# Nanobody design against a Microvirus nonstructural protein

Target, a Microvirus nonstructural protein: MKVNIYSIRDELAELYGNLFLVNPKVAMRQFGLMQQEMEAADKKDRVIYLMGTFDAETGEIELVHPQAVFKLEREESND

Starting nanobody: QVQLVESGGGLVQAGASLRLSCAASGSLSTVTILFKGWYRQAPGKQRELVAAINDESGKTNYADSVKGRFTISRDRAKNMVYLQMNSLKPEDTAVYYCNFVYSPGNMVYLSWGQGTQVTVSS

Predicted starting complex, target first:
């Protein structure tokens, strides 16, 4: 089974954080939970990037050109 | 977070052997280690697999270019991973990086070491 490798990038600092692995079938749900649980200061300028894949059978890592996939800072809402 | 430090690199002649070590530090008592591995990157090239090992089972995976010459092993109690490199060739010249894939319980993380240079002269 292949899973995805992600990092949260601080877009202002231009720095990637720790690499974490999530099954792509549940990634958007996991990102939404993280967004819900994080403090506002920790979400500002933060974007989740896809960094590669990991094969859970062989231990093989394949790196890709980083691709932004989820903004952690929500747009302001009138709700 | 798990921090990794490689050692054992150096300059050697073709045909020689080297043994690389990678030590994990940080609070490891609550962490399950799933995989350990070695990758290498030569100038102008992408980082490529050398060897990986499933930490519990000991099952290994090697790049074709190193099979029969390199052996990955680990010490579970000391949270170490090793790479025995025999019959070294100039094309083995690269920076070697170790990695651990691990879980403190709620997520799975991957850490890389800073790398150790291996140079094989002809």
């Amino acid at each position: 089974m292949k899973v995805n490798i992600y990092s949260i990038r601080d877009e202002l600092a231009e720095l990637y954080g720790n690499l974490f692995l999530v099954n792509p079938k549940v990634a958007m749900r996991q990102f939404g939970l993280m967004q819900q649980e994080m403090e506002a200061a920790d979400k500002k300028d933060r974007v989740i990037y896809l960094m590669g894949t990991f094969d859970a059978e062989t231990g093989e890592i394949e790196l890709v050109h980083p691709q932004a996939v989820f903004k952690l800072e929500r747009e302001e809402s009138n709700d | 977070q798990v921090q990794l430090v490689e050692s054992g690199g150096g300059l050697v002649q073709a045909g020689a052997s080297l043994r690389l070590s990678c030590a994990a530090s940080g609070s490891l008592s609550t962490v399950t280690i799933l995989f350990k591995g070695w990758y290498r990157q030569a100038p102008g090239k992408q980082r490529e697999l050398v060897a990986a090992i499933n930490d519990e089972s000991g099952k290994t995976n090697y790049a074709d270019s190193v099979k029969g010459r390199f052996t990955i092993s680990r010490d579970r109690a000391k949270n170490m991973v090793y790479l025995q490199m025999n019959s070294l060739k100039p094309e083995d010249t690269a920076v070697y990086y170790c990695n651990f894939v691990y879980s403190p319980g709620n997520m799975v993380y991957l850490s890389w070491g800073q790398g150790t240079q291996v140079t094989v002269s002809s």

The site comprised the target's Asn18 to Leu21 stretch and a strand–loop–strand segment from Phe54 to Leu63, with Ile5 and Gln30 nearby. Numbering is sequential along each chain rather than by an antibody scheme. All structures and binding outcomes were computed, not measured, and may be mistaken.

## 1. Phenylalanine 35 to leucine

The binder's Phe35, in CDR1, lay against target Phe54, Ala56, Thr58 and Gly59. With leucine installed, the nanobody was predicted to be a far inferior binder. No reliable pose emerged, perhaps because a short, branched side chain could not cover that patch.

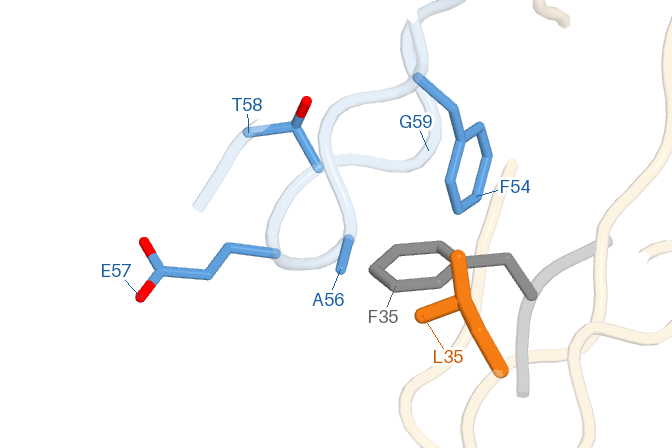
Phenylalanine 35 (gray) to leucine (orange), with target Phe54 and Ala56 to Gly59 in blue. Here and below, any dashes link polar atoms that lie close in one sampled model; the text follows the consensus of the predictions, so the two can differ.

## 2. Leucine 110 to isoleucine

Leu110, in CDR3, made a backbone hydrogen bond with target Leu19 and touched that residue and Ile61. Relative to the current lead, isoleucine greatly weakened the predicted association. It kept those contacts and added target Ile5 and Leu21, so the contacts did not explain the loss.

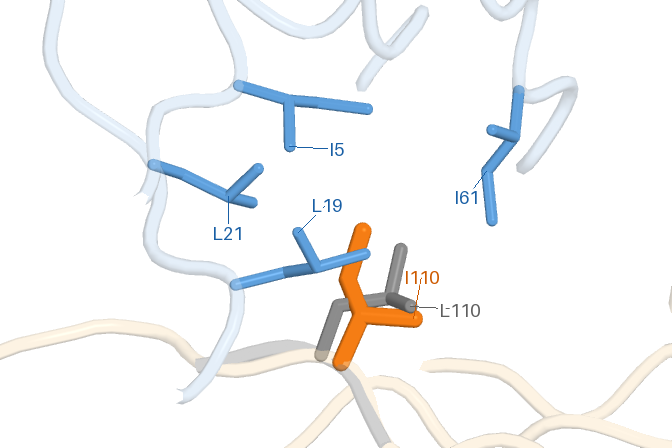
Leucine 110 to isoleucine, with target Ile5, Leu19, Leu21 and Ile61.

## 3. Valine 101 to isoleucine and leucine 110 to phenylalanine

In CDR3, Val101 touched target Phe54, while Leu110 met target Leu19 and Ile61. The double mutant showed sharply reduced predicted binding and could not be placed with confidence. Either larger side chain may have crowded the interface.

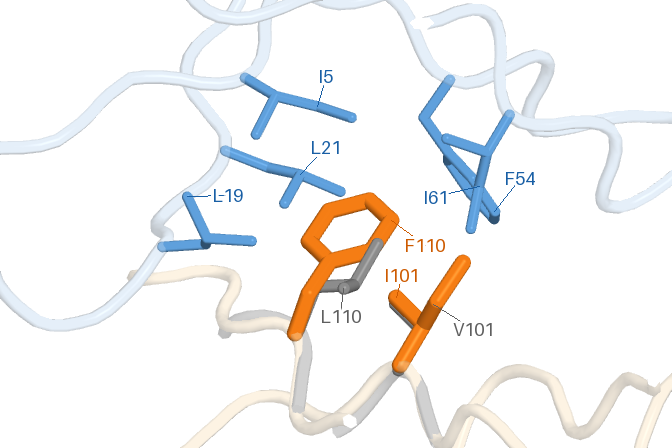
Valine 101 to isoleucine and leucine 110 to phenylalanine, overlaid on the earlier pose near target Leu19, Phe54 and Ile61.

## 4. Phenylalanine 35 to methionine and asparagine 99 to tyrosine

Phe35 covered target Phe54 and the adjoining loop, while Asn99, in CDR3, only grazed target Ile61. Modelling suggested that the pair enhanced recognition, and it became the current lead.

Met35 retained only target Phe54, but Tyr99 packed against target Phe54, Gly59 and Ile61 and hydrogen-bonded to the Gly59 backbone. The binder's framework Trp112 also gained target Leu19 and Leu63. The new ring plausibly filled an underused hydrophobic space, though this mutant could not separate the two mutations.

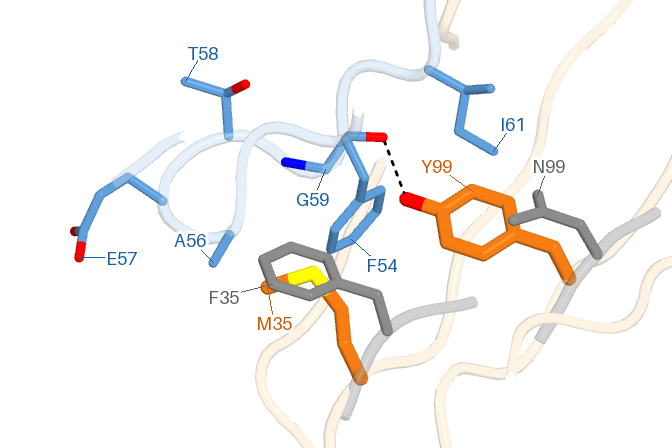
Phenylalanine 35 to methionine and asparagine 99 to tyrosine, with target Phe54, Gly59 and Ile61.

## 5. Tyrosine 109 to glycine

Tyr109, in CDR3, rested on target Asn18 and Phe20. Following the mutation, the modelled complex showed severely impaired binding and no dependable pose. Glycine removed the aromatic packing and may also have loosened the loop.

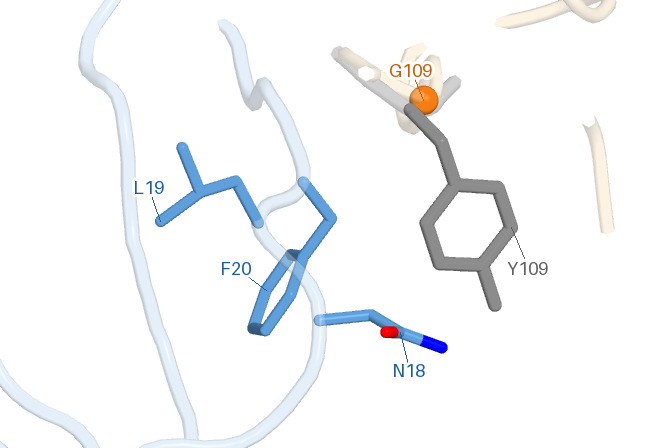
Tyrosine 109 to glycine, beside target Asn18, Leu19 and Phe20.

## 6. Tyrosine 109 to aspartate

Aspartate replaced the same ring against target Asn18 and Phe20. Afterwards the binder showed a large loss in predicted affinity, and its placement was uncertain. A short, charged side chain was probably a poor partner for target Phe20.

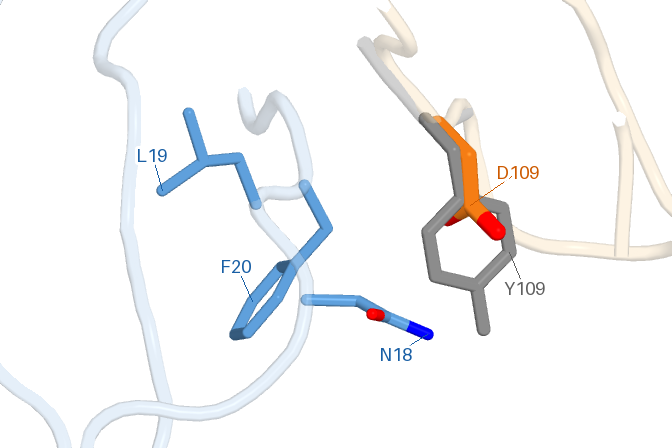
Tyrosine 109 to aspartate, beside target Asn18, Leu19 and Phe20.

## 7. Lysine 59 to glutamine

The binder's Lys59, in CDR2, had no lasting contact with the target. With glutamine installed, the nanobody was predicted to be a roughly equivalent binder, and the current lead stayed. Glutamine made no steady contact either, suggesting that the charge mattered little.

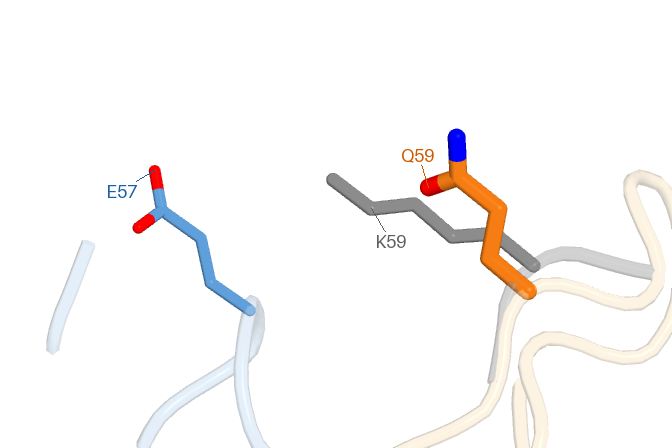
Lysine 59 to glutamine, with target Glu57.

## 8. Serine 29 to aspartate and tyrosine 99 to asparagine

Ser29, in CDR1, made no persistent contact, whereas Tyr99 engaged target Phe54, Gly59 and Ile61. Relative to the current lead, the pair greatly weakened the computed association.

Asp29 stayed unengaged, and Asn99 merely brushed target Ile61. The binder's Met35 lost target Phe54, and its Trp112 lost target Leu19 and Leu63. Removing the ring was the likelier cause, although Asp29 may have contributed.

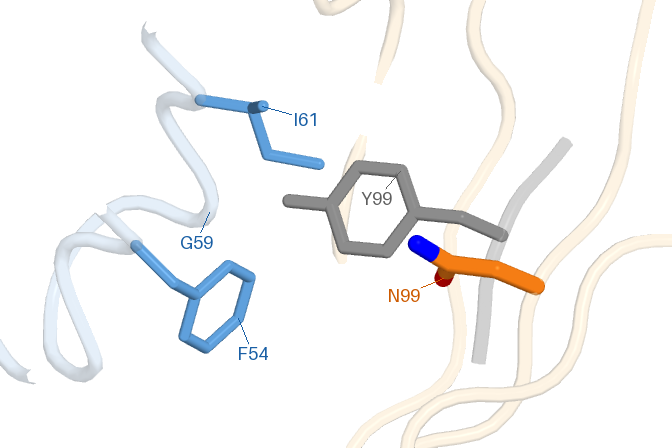
Tyrosine 99 to asparagine, with target Phe54, Gly59 and Ile61.

## 9. Lysine 59 to proline

Lys59 again started without a stable partner on the target. The proline mutant showed essentially unchanged predicted binding and was not adopted. Proline also stayed clear of the target, and the loop apparently tolerated its rigidity.

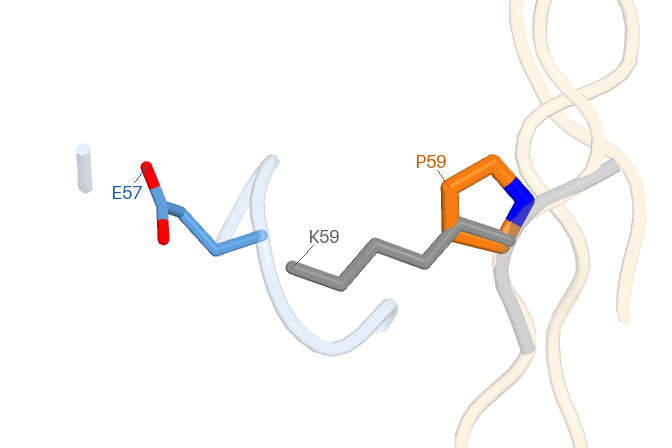
Lysine 59 to proline, with target Glu57.

## 10. Valine 108 to glutamate

Val108, in CDR3, packed against target Leu21 and shared a backbone hydrogen bond with it. Modelling suggested that glutamate had little effect on recognition, leaving the current lead in place. Both interactions survived, probably because backbone pairing asks little of this side chain.

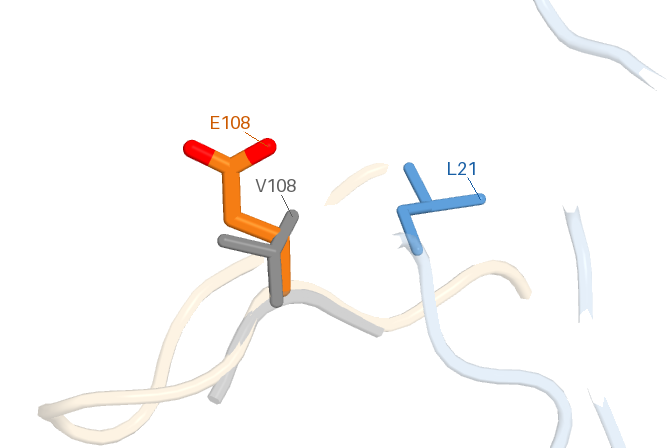
Valine 108 to glutamate, beside target Leu21.

## 11. Tyrosine 109 to histidine and leucine 110 to tyrosine

Tyr109 touched target Asn18 and Phe20, while Leu110 sat among target Ile5, Leu19 and Ile61. Following these mutations, the complex showed badly impaired predicted binding, without a trustworthy pose. A smaller, more polar ring at 109, excess bulk at 110, or both could have been responsible.

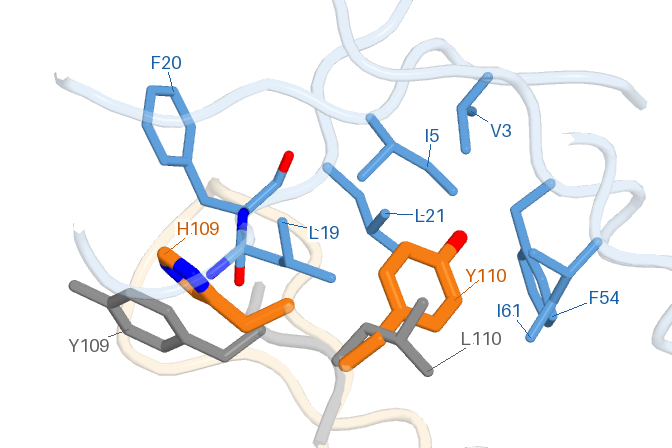
Tyrosine 109 to histidine and leucine 110 to tyrosine, overlaid on the earlier pose near target Ile5, Leu19, Phe20 and Ile61.

## 12. Methionine 35 to tyrosine and tyrosine 99 to asparagine

Met35 touched target Phe54, and Tyr99 spanned target Phe54, Gly59 and Ile61. After these mutations, the binder showed a loss in predicted affinity.

Tyr35 covered target Phe54, Ala56, Thr58 and Gly59 and hydrogen-bonded to the backbone of Ala56 and Glu57. Asn99 hardly reached target Ile61, and the binder's Trp112 again lost target Leu19 and Leu63. The drop was milder than in mutant 8, so a ring at 35 may have partly offset the missing ring at 99.

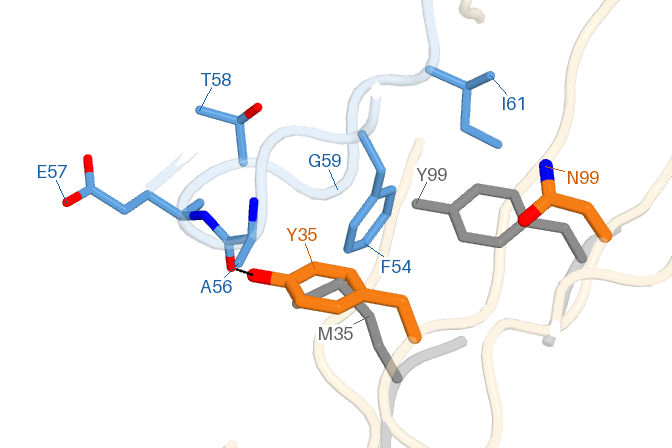
Methionine 35 to tyrosine and tyrosine 99 to asparagine, with target Phe54, Ala56 to Gly59, and Ile61.

## 13. Valine 101 to phenylalanine

In the current lead, Val101 nestled against target Leu21 and Phe54. With phenylalanine installed, the nanobody was predicted to be a much poorer binder. No convincing pose was found, suggesting too little room for a ring.

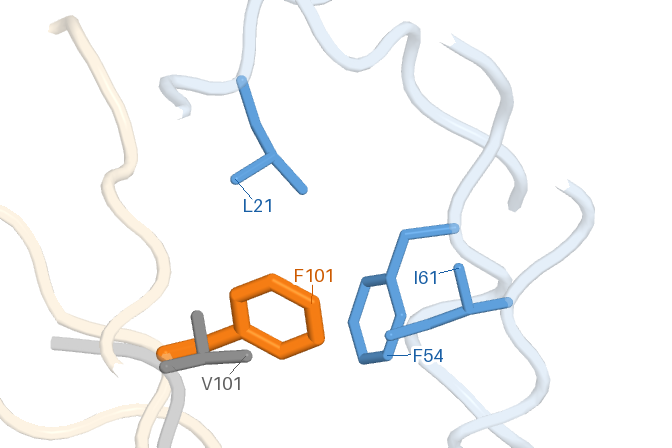
Valine 101 to phenylalanine, with target Leu21, Phe54 and Ile61.

## 14. Valine 108 to isoleucine

Val108 met target Leu21 through both backbone bonding and packing. Isoleucine left the predicted association about level with the current lead, which was retained. The contacts were unchanged, consistent with a position relying mainly on its backbone.

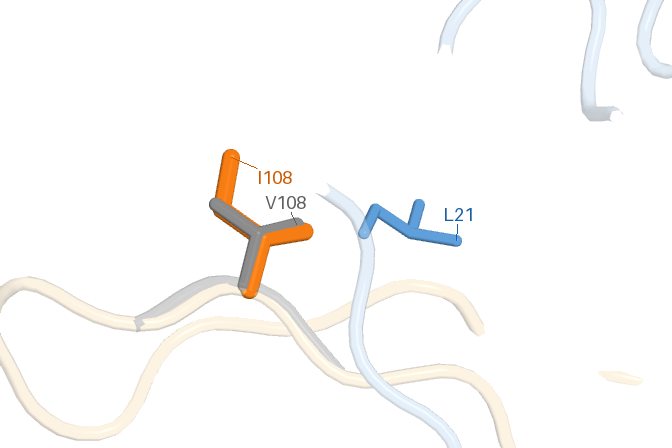
Valine 108 to isoleucine, beside target Leu21.

## 15. Alanine 52 to histidine

Ala52, in CDR2, lightly touched target Thr58 and Gly59. The histidine mutant showed greatly reduced predicted binding and no well-defined pose. The target loop probably came too close to admit an imidazole ring.

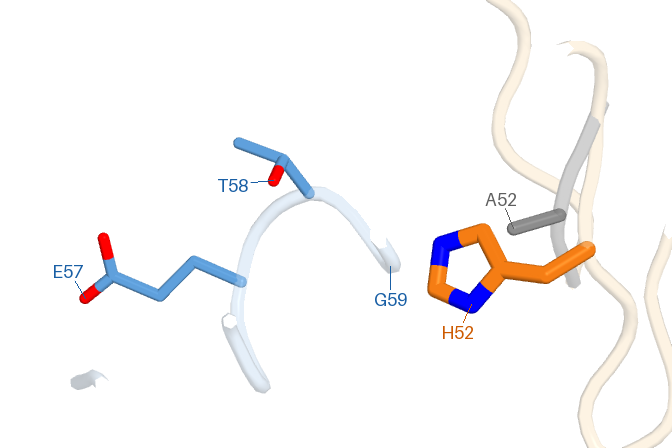
Alanine 52 to histidine, facing target Glu57, Thr58 and Gly59.

## 16. Alanine 52 to threonine and asparagine 61 to serine

Ala52 skimmed target Thr58 and Gly59, while Asn61, also in CDR2, packed against target Thr58 and hydrogen-bonded to its backbone. Modelling suggested that the pair strongly hindered recognition.

Thr52 took over bonding to the target's Thr58 backbone and touched its Gly59, but Ser61 lost steady contact. Either added bulk at 52 or shorter reach at 61 may have been costly.

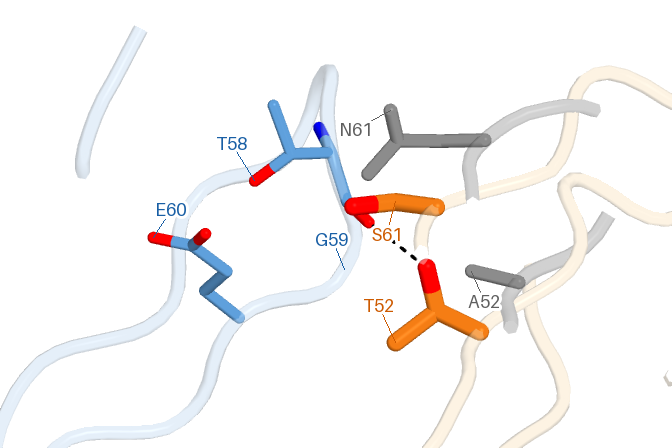
Alanine 52 to threonine and asparagine 61 to serine, with target Thr58, Gly59 and Glu60.

## 17. Tyrosine 99 to tryptophan

Tyr99 lay against target Phe54, Gly59 and Ile61 and bonded to the Gly59 backbone. Following the mutation, the complex showed improved predicted binding, and this mutant became the current lead.

Trp99 packed against target Phe54 and Gly59, while the binder's framework Tyr39 supplied the hydrogen bond to that glycine's backbone. The binder's Leu110 exchanged target Ile61 for Leu21. The broader indole probably covered this surface better, despite touching fewer residues.

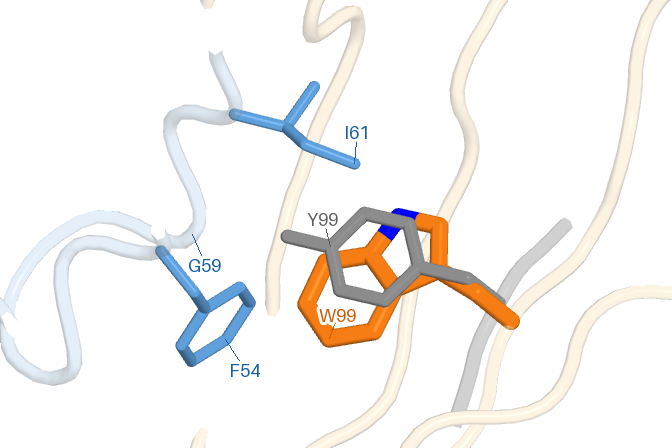
Tyrosine 99 to tryptophan, with target Phe54, Gly59 and Ile61.

## 18. Valine 101 to leucine and leucine 110 to valine

Val101 touched target Leu21 and Phe54, and Leu110 touched target Leu19 and Leu21. After the swap, the binder showed a steep loss in predicted affinity and could not be positioned reliably. Overall composition was unchanged, so side-chain shape at one or both positions probably mattered.

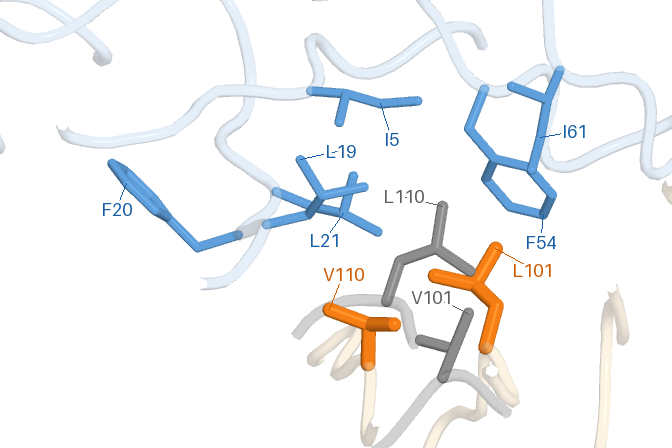
Valine 101 to leucine and leucine 110 to valine, overlaid on the earlier pose near target Leu19, Leu21 and Phe54.

## 19. Tryptophan 99 to asparagine

Trp99 covered target Phe54 and Gly59. With asparagine restored, the nanobody was predicted to be a far inferior binder.

Asn99 scarcely touched target Ile61. The binder's Val101 lost target Leu21, and its Trp112 lost target Leu19 and Leu63. This single mutation indicated that the ring at 99 supported neighbouring contacts as well as its own.

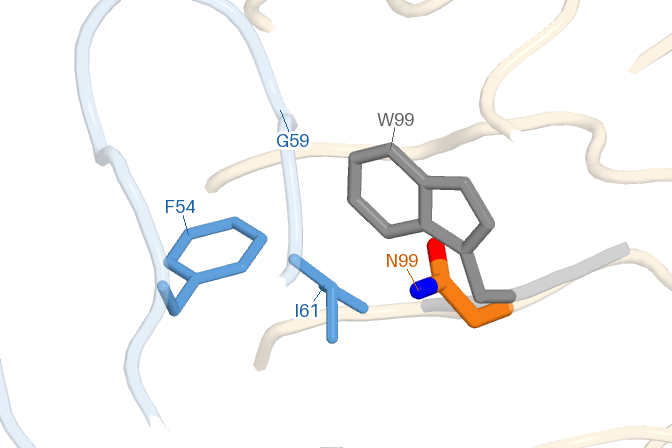
Tryptophan 99 to asparagine, with target Phe54, Gly59 and Ile61.

## What this target wants from a binder

The best design was mutant 17, carrying phenylalanine 35 to methionine and asparagine 99 to tryptophan. It had a confidently modelled interface and was predicted to bind far better than the starting nanobody.

Final sequence: QVQLVESGGGLVQAGASLRLSCAASGSLSTVTILMKGWYRQAPGKQRELVAAINDESGKTNYADSVKGRFTISRDRAKNMVYLQMNSLKPEDTAVYYCWFVYSPGNMVYLSWGQGTQVTVSS

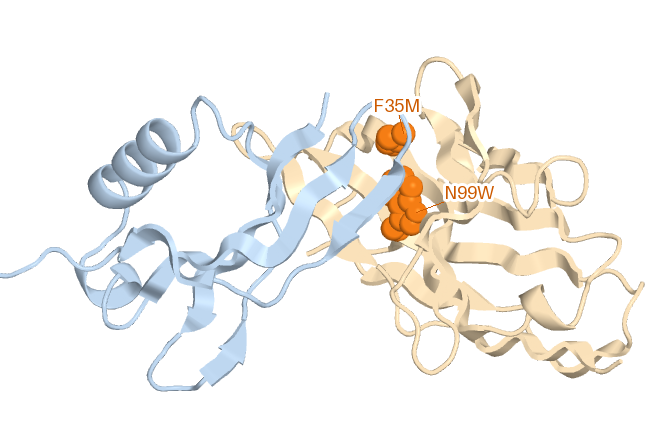
The final complex, with the target pale blue, the binder pale orange and the side chains that differ from the start as orange spheres.

The predictions favored a large aromatic at binder position 99, preferably tryptophan, against target Phe54 and Gly59. Methionine served beside it at 35, though its own benefit was never isolated. Binder residues 108 and 110 paired through their backbones with target Leu21 and Leu19, while Met107 and Tyr109 covered target Phe20. Framework Tyr39, Leu49 and Trp112 supported the target's Gly59 to Leu63 segment.

The predictions also favored keeping the binder's Val101, Tyr109, Leu110, Ala52 and Asn61, although Asn61 was never changed alone. They argued against leucine at 35, asparagine at 99, rings at 52 or 101, glycine or aspartate at 109, and even isoleucine at 110. Binder positions 59 and 108 accepted every substitution tried, without predicted gain.